The starting design is a 73-residue minibinder that lays its strands and loops against a largely β-stranded surface of its target, the ATP synthase epsilon chain from Bacilli.

Starting design: GALEYRIISVGGVYLFEFRFRDEDGNRVIIHVPFDRDGDPLVFPFDENFNPIPVSEEMEEEAIRLARELRRQQ

Target: MKLKIVSPMGQFFEGEVEGFVINTKEGQQTVLEEHIDCLSFFDYSEISILDAVASDPIFVALGYLHLVQNEANIMAQFASTDAEQAERIFERLNKRKQTESRRSDDKRIF

This is the structural model for those sequences.
């Protein structure tokens, strides 16, 4: 299946994979070939890629998974292979998001 | 302004999708999640889901449209 992970910094991952594991607001999802179409939001997640070759996990913050016809697109505000960095960035972005809720416009670019 | 919009819904989860045309005539897609615990987040990309830069004006327009449509829901 095709997997793409993108953030404002650009394309972080693109390739054919056997599957992946992601934690969304609906819970942990294991996505394999022939998975049904889905749209799932996440706050913070480790993404474990299921390959023949062991891959380092990818960490994503504040985004969504859109799976259509065996093509998975993960759009996130931040992505990294450094767990500690990703957690710090998530906490900063999430705190700002909560502070600026319904009362102000967000001028950030995607 | 936005050329068109739709609501993407799968399994009871949904977000707003706006389609714009930039100054060069290129199509821009902006997703704005409907579920938010804070200010709306914007995800601009081309038709191949590649992230692209967009103007501050276009981002603000997408946020404004999402807030208006959310009030109507």
């Amino acid at each position: 299946m095709k997997l793409k992970i993108v953030s404002p910094m650009g394309q972080f991952f693109e390739g054919e994979v056997e599957g992946f594991v992601i934690n969304t607001k609906e819970g942990q999802q294991t996505v394999l070939e022939e998975h049904i179409d889905c749209l799932s939001f996440f706050d913070y997640s480790e993404i474990s890629i299921l390959d023949a070759v062991a891959s380092d996990p990818i960490f994503v913050a504040l985004g969504y998974l859109h799976l259509v016809q065996n093509e998975a697109n993960i759009m996130a505000q931040f992505a990294s292979t450094d767990a500690e960095q990703a957690e710090r960035i998530f906490e900063r972005l999430n705190k700002r998001k909560q502070t600026e809720s319904r009362r102000s416009d967000d001028k950030r670019i995607f | 302004g936005a050329l068109e919009y739709r609501i993407i819904s799968v399994g009871g989860v949904y977000l707003f999708e706006f389609r714009f045309r930039d100054e060069d005539g290129n199509r821009v897609i902006i997703h704005v999640p409907f579920d938010r615990d804070g200010d709306p987040l914007v995800f601009p990309f081309d038709e191949n889901f590649n992230p692209i830069p967009v103007s501050e004006e276009m981002e603000e327009e997408a946020i404004r449209l999402a807030r208006e449509l959310r009030r109507q829901q």

Binder F43 rests on target G63, Y64 and M75 through Q77, with binder F45 and F49 also reaching M75. Binder V10, V13 and L15 gather around target L39. All structures here are computed, and each outcome comes from comparing predicted interfaces, not from measurement.

## Trial 1

What does L41E do in the binder's fourth strand?

It is predicted to be very harmful. Leucine lies against target L62, whereas the glutamate variant cannot be placed reliably. A charge probably suits this nonpolar contact poorly.

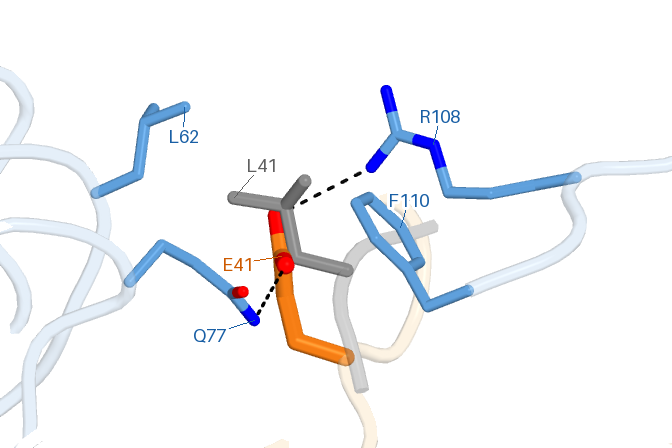
L41E near target L62, Q77, R108 and F110, with the old side chain gray, the new one orange and target residues blue. Only one of the repeated predictions is pictured each time, with dashes for its possible hydrogen bonds; the text goes by what most predictions agree on, which may be fewer bonds.

## Trial 2

How does V10L, in the first strand, fare?

It is predicted to be harmless, with no real gain. The larger leucine touches the same target residues as valine, C38 and L39, and the starting design remains the baseline.

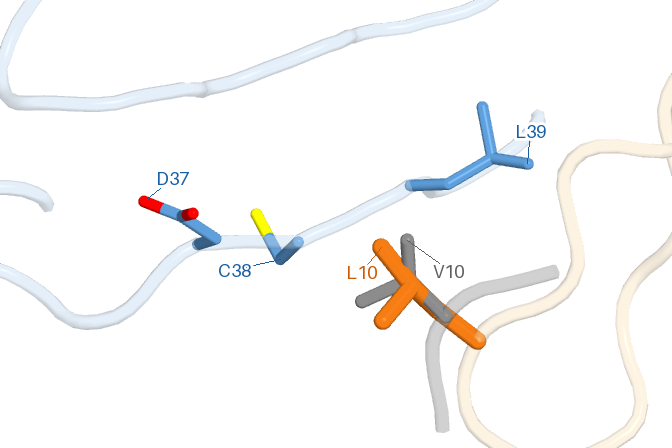
V10L beside target D37, C38 and L39.

## Trial 3

What follows from F43L/E56D?

The modelled interface deteriorates sharply, leaving no dependable arrangement. Losing the broad ring against target Y64 and M75 is the likelier cause, since binder E56 sits in the helix without steady target contact, but the replacements are not tested separately.

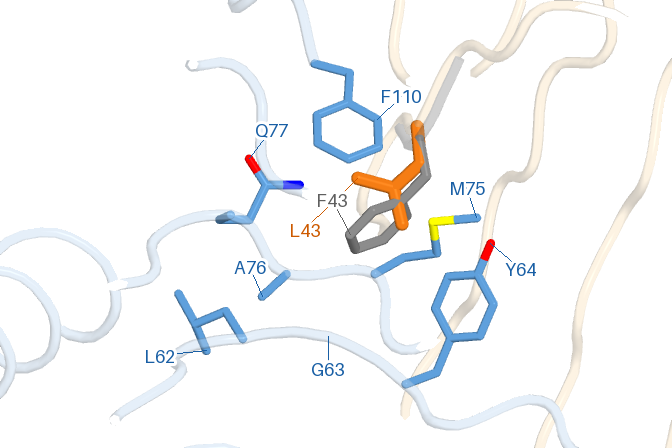
F43L laid onto the baseline pose, with target Y64, M75, A76 and Q77.

## Trial 4

What happens with D39K/L41R?

The modelled interaction gets much weaker, and the binder's placement becomes uncertain. Lysine could relieve repulsion between the binder's loop residue D39 and target E100, but arginine puts a charge where leucine meets target L62. That echoes L41E, although either replacement could contribute.

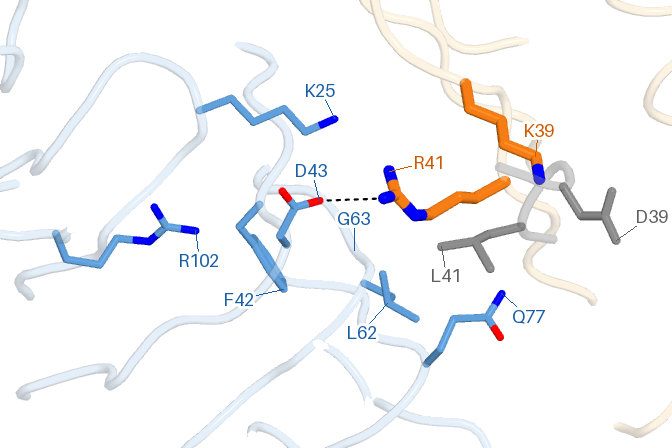
D39K/L41R with target K25, D43, L62 and R102.

## Trial 5

What comes of D35Q in a binder loop?

The modelled interface holds about level, so the replacement is not kept. Aspartate's salt bridge to target K25 and contact with target F41 give way to a hydrogen bond with target K97, apparently an even trade.

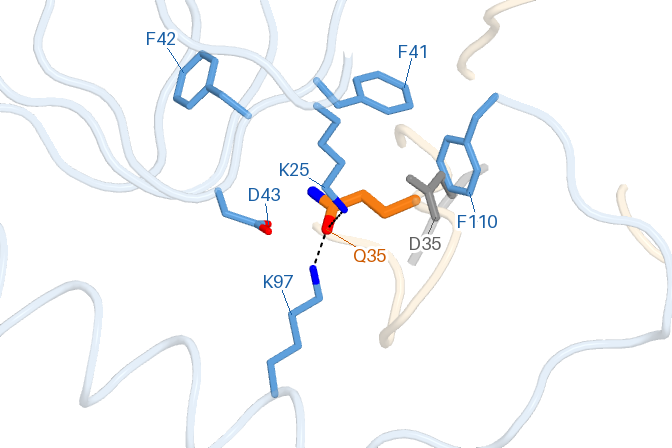
D35Q with target K25, F41 and K97.

## Trial 6

How does the design respond to F43Y/E59D?

The pair is predicted to diminish binding greatly, and no reliable complex emerges. Binder E59, in the helix, has no steady target partner, so suspicion falls on tyrosine's hydroxyl, which may fit poorly where phenylalanine meets target M75 and A76.

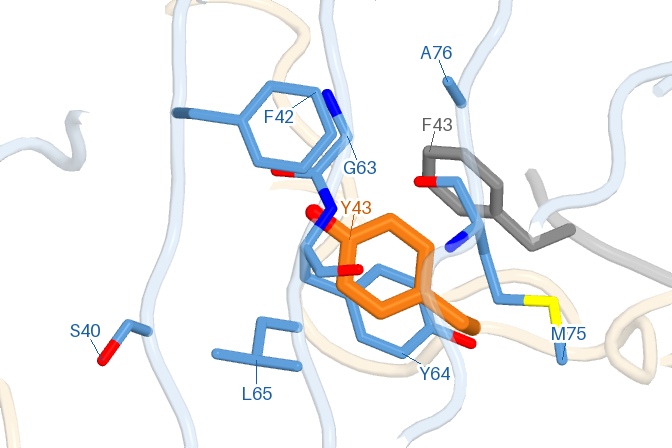
F43Y laid onto the baseline pose, with target G63, Y64, M75 and A76.

## Trial 7

What is the effect of V10I?

The modelled interface improves, and V10I enters the baseline. Isoleucine keeps valine's contacts with target C38 and L39 and also reaches D37. Since leucine brings no gain, shape seems to matter: isoleucine adds a carbon while retaining the β-branching that suits strands.

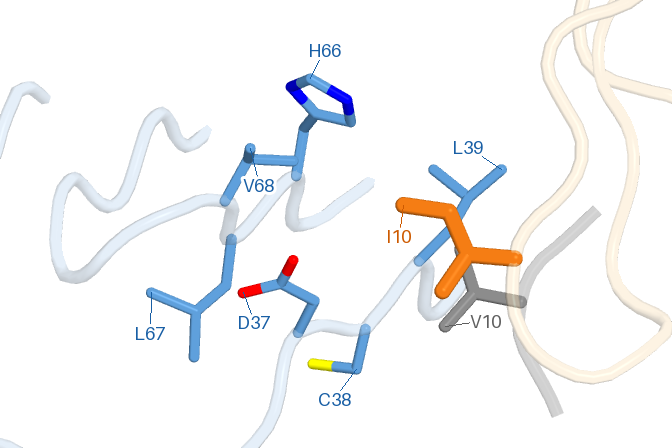
V10I with target D37, C38, L39 and H66.

## Trial 8

Where does L15F/F43R lead?

The modelled interaction gets far weaker, with no trustworthy pose. Phenylalanine may crowd the spot where binder L15 meets target L39 and Y64, while arginine brings charge to the largely nonpolar patch around target M75. Their effects cannot be separated.

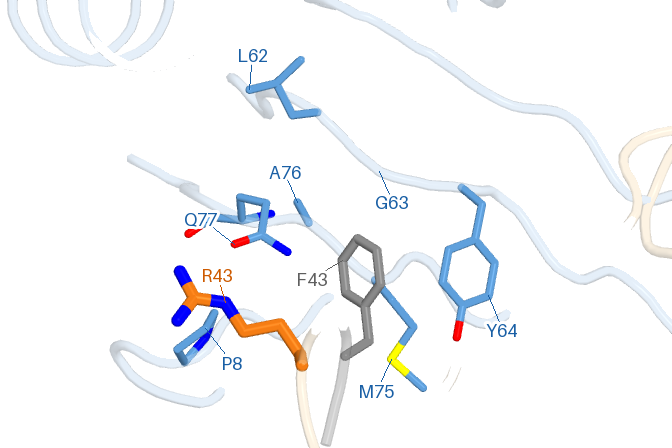
F43R laid onto the baseline pose, with target Y64, M75, A76 and Q77.

## Trial 9

What does I10A/H31F do?

It is predicted to be harmful. Alanine only grazes target L39, giving up D37 and C38, and phenylalanine cannot make histidine's hydrogen bond from the third strand to target Y64. The binder shifts, and both losses plausibly contribute.

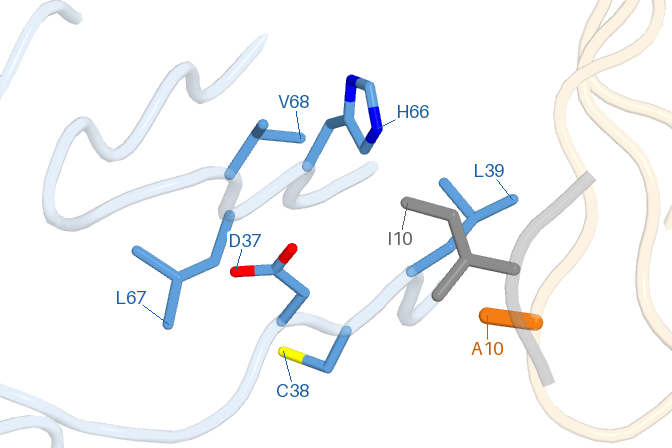
I10A with target D37, C38 and L39.

## Trial 10

How does the loop replacement N50E fare?

Predicted binding is essentially unchanged, and the baseline stays. Glutamate might be expected to pair with target K4, but like asparagine in this baseline, it only brushes the lysine.

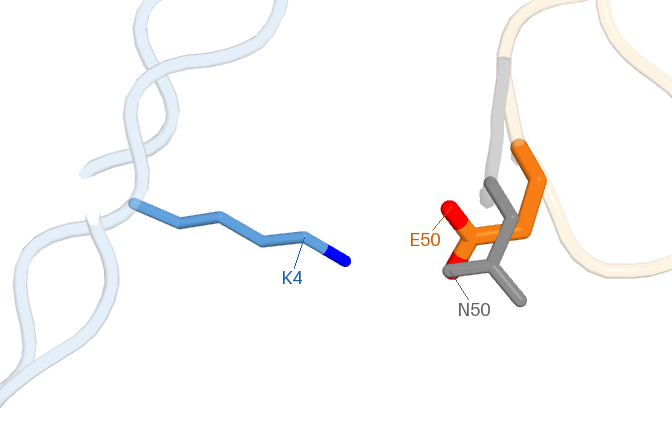
N50E near target K4.

## Trial 11

What results from I10Y/F43H?

The modelled interface deteriorates severely, and the binder finds no convincing position. Tyrosine may be too bulky against target C38 and L39, and histidine too small and polar for the patch around target M75. Either could be responsible.

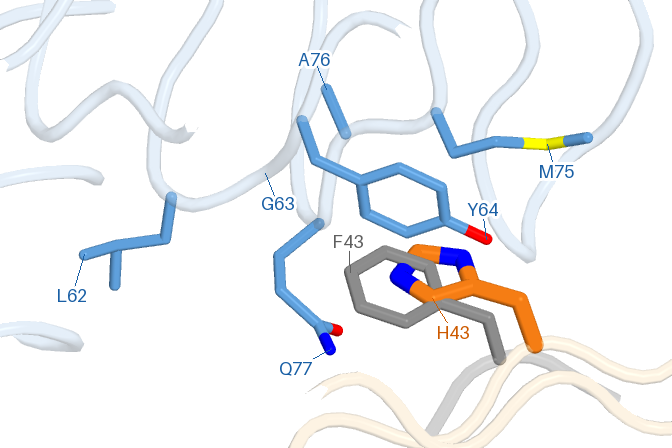
F43H with target Y64, M75, A76 and Q77.

## Trial 12

What happens with E4S in the first strand?

It is predicted to boost binding greatly and joins the baseline. Neither side chain touches the target steadily, so the effect appears indirect. Binder I8, D37 and F49 gain contacts with target H66, S101 and K4, respectively, while binder L41 leaves target L62 and binder F43 leaves target G63. The contacts do not reveal why serine brings this about.

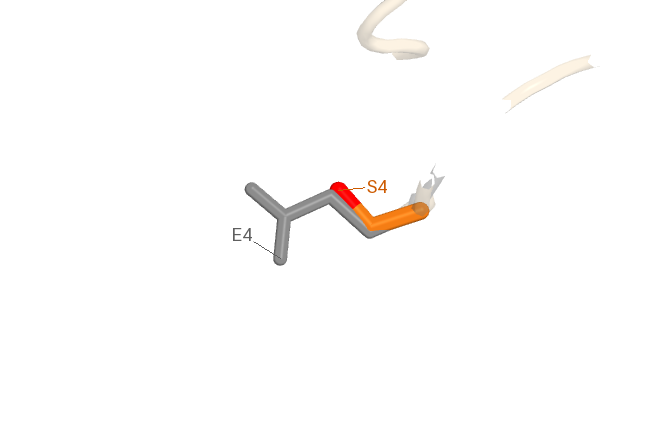
E4S with the old binder laid onto the new pose and no target residue close enough to draw.

## Trial 13

What does N26R do in the third strand?

The modelled interaction gets much weaker. Neither residue has a steady target partner, leaving the cause unclear, but much of the previous rearrangement reverses: binder I8 and D37 lose target H66 and S101, and the contacts with target L62 and G63 return.

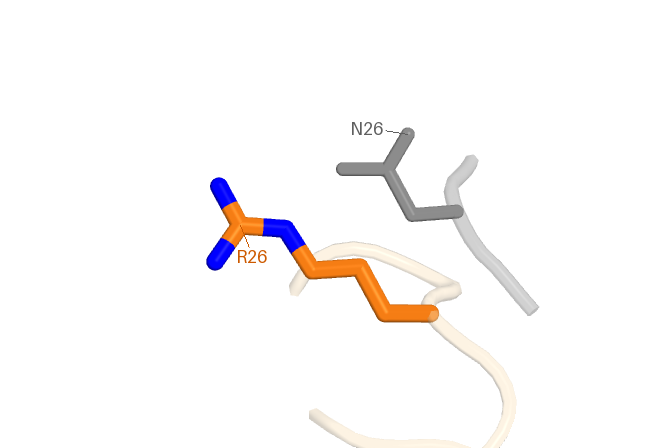
N26R, with no target residue close enough to draw.

## Trial 14

How does I8V/F49Y turn out?

The pair is predicted to be very harmful. The shorter valine scarcely reaches target H66, and tyrosine loses phenylalanine's contacts with target K4, V6 and N73 through M75 as the binder shifts. The hydroxyl may be unwelcome there, though neither replacement is tested alone.

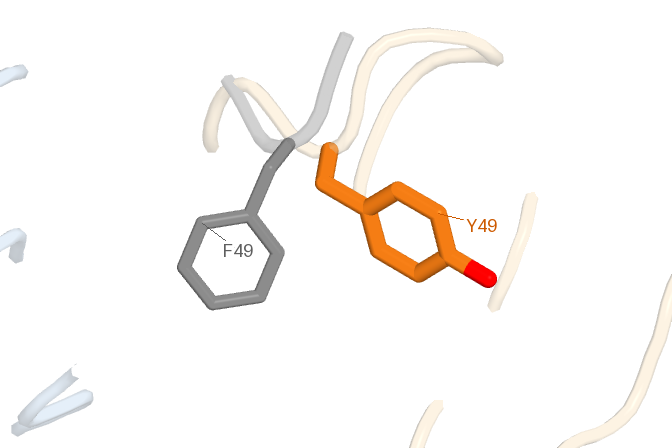
F49Y with the old binder laid onto the new pose and no target residue within drawing range.

## Trial 15

What comes of E61D in the binder's helix?

The modelled interface deteriorates markedly. Neither acid contacts the target steadily, yet the pose moves, restoring contacts with target L62 and G63 and dropping S101. Nothing at the replaced position explains this.

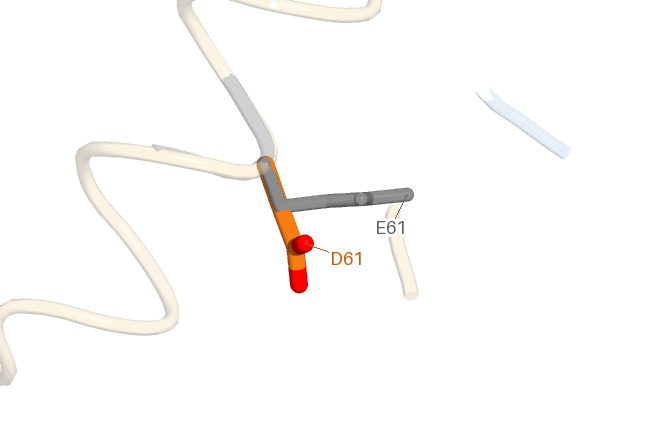
E61D with the old binder laid onto the new pose and no target residue near enough to show.

## Trial 16

What is the effect of P33I?

It is predicted to diminish binding substantially. Isoleucine keeps proline's contact with target F41 and adds Y64, but binder I8 loses target H66 and binder F49 loses target K4. Proline's rigidity may hold this loop in a shape that supports contacts elsewhere.

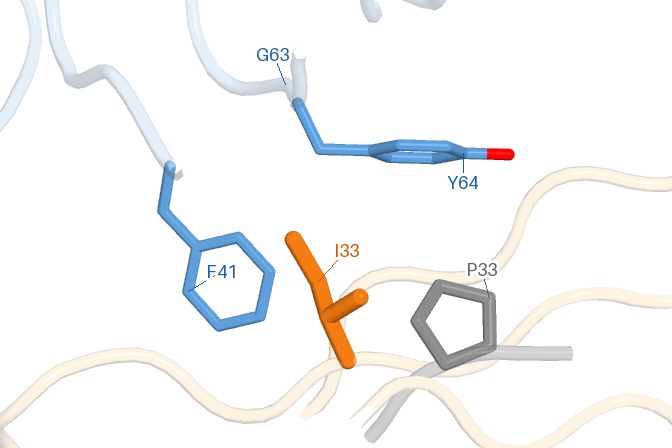
P33I with target F41, G63 and Y64.

## Trial 17

How does the design respond to V13N/R36E?

The modelled interaction gets stronger, and both replacements enter the baseline. In the second strand, asparagine preserves valine's packing against target L39 and F41 while adding hydrogen bonds to target E26 and the L39 backbone. In the loop, an arginine that skims target I109 becomes a glutamate that forms a salt bridge with target K25. Both look useful, but their shares are unknown.

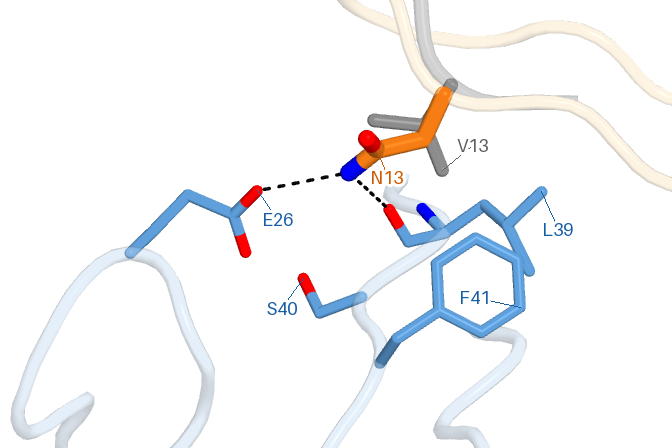
V13N with target E26, L39, S40 and F41.

## Trial 18

What follows from I8M in the first strand?

It is predicted to be very harmful. Isoleucine sits against target H66, whereas flexible methionine only grazes H66 and L39, suggesting that a firmer, branched shape fits better. The binder's salt bridges to target K25 and K97 also disappear.

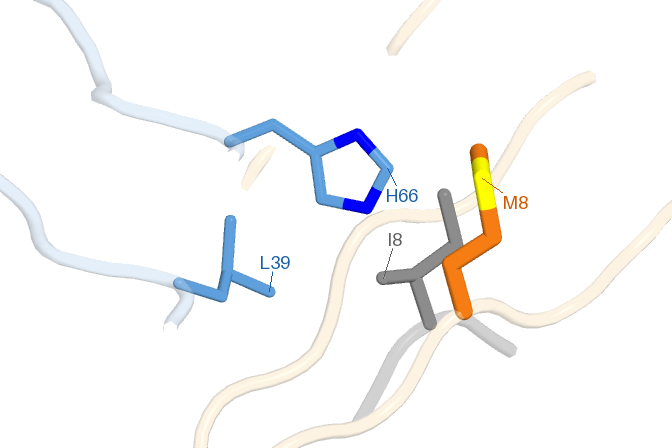
I8M with target L39 and H66.

## What this target wants

The best design carries E4S/V10I/V13N/R36E, and its confidently modelled interface is far better than the starting one.

Final sequence: GALSYRIISIGGNYLFEFRFRDEDGNRVIIHVPFDEDGDPLVFPFDENFNPIPVSEEMEEEAIRLARELRRQQ

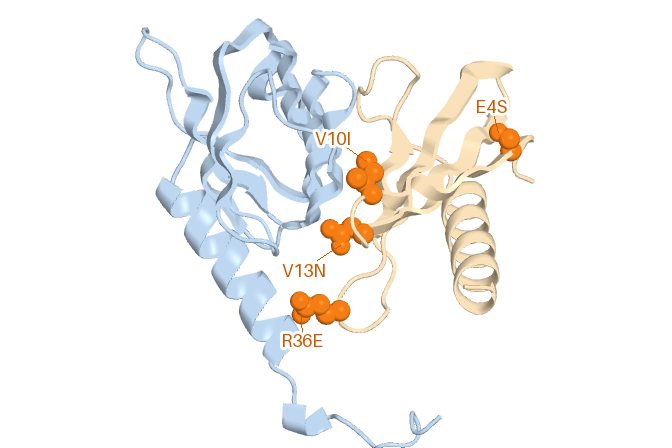
The final complex, with the target pale blue, the binder pale orange and side chains that differ from the start as orange spheres.

The predictions favor a nonpolar center, with binder phenylalanines 43, 45 and 49 and P51 around target M75, and binder L15 against target L39 and Y64. They favor isoleucine at binder positions 8 and 10, facing target H66 and D37 through L39, and proline at 33 against target F41. Matched polar groups complete the interface: binder N13 and H31 hydrogen-bond to target E26 and Y64, and binder D35 and E36 pair with target K97 and K25. Serine is strongly preferred to glutamate at binder position 4, despite lacking a steady contact.

The predictions argue against charge at binder position 41 and against replacing binder F43 or F49, although the evidence on those rings comes only from paired replacements. Positions outside the contact surface also need care, since N26R and E61D each sharply weaken predicted binding.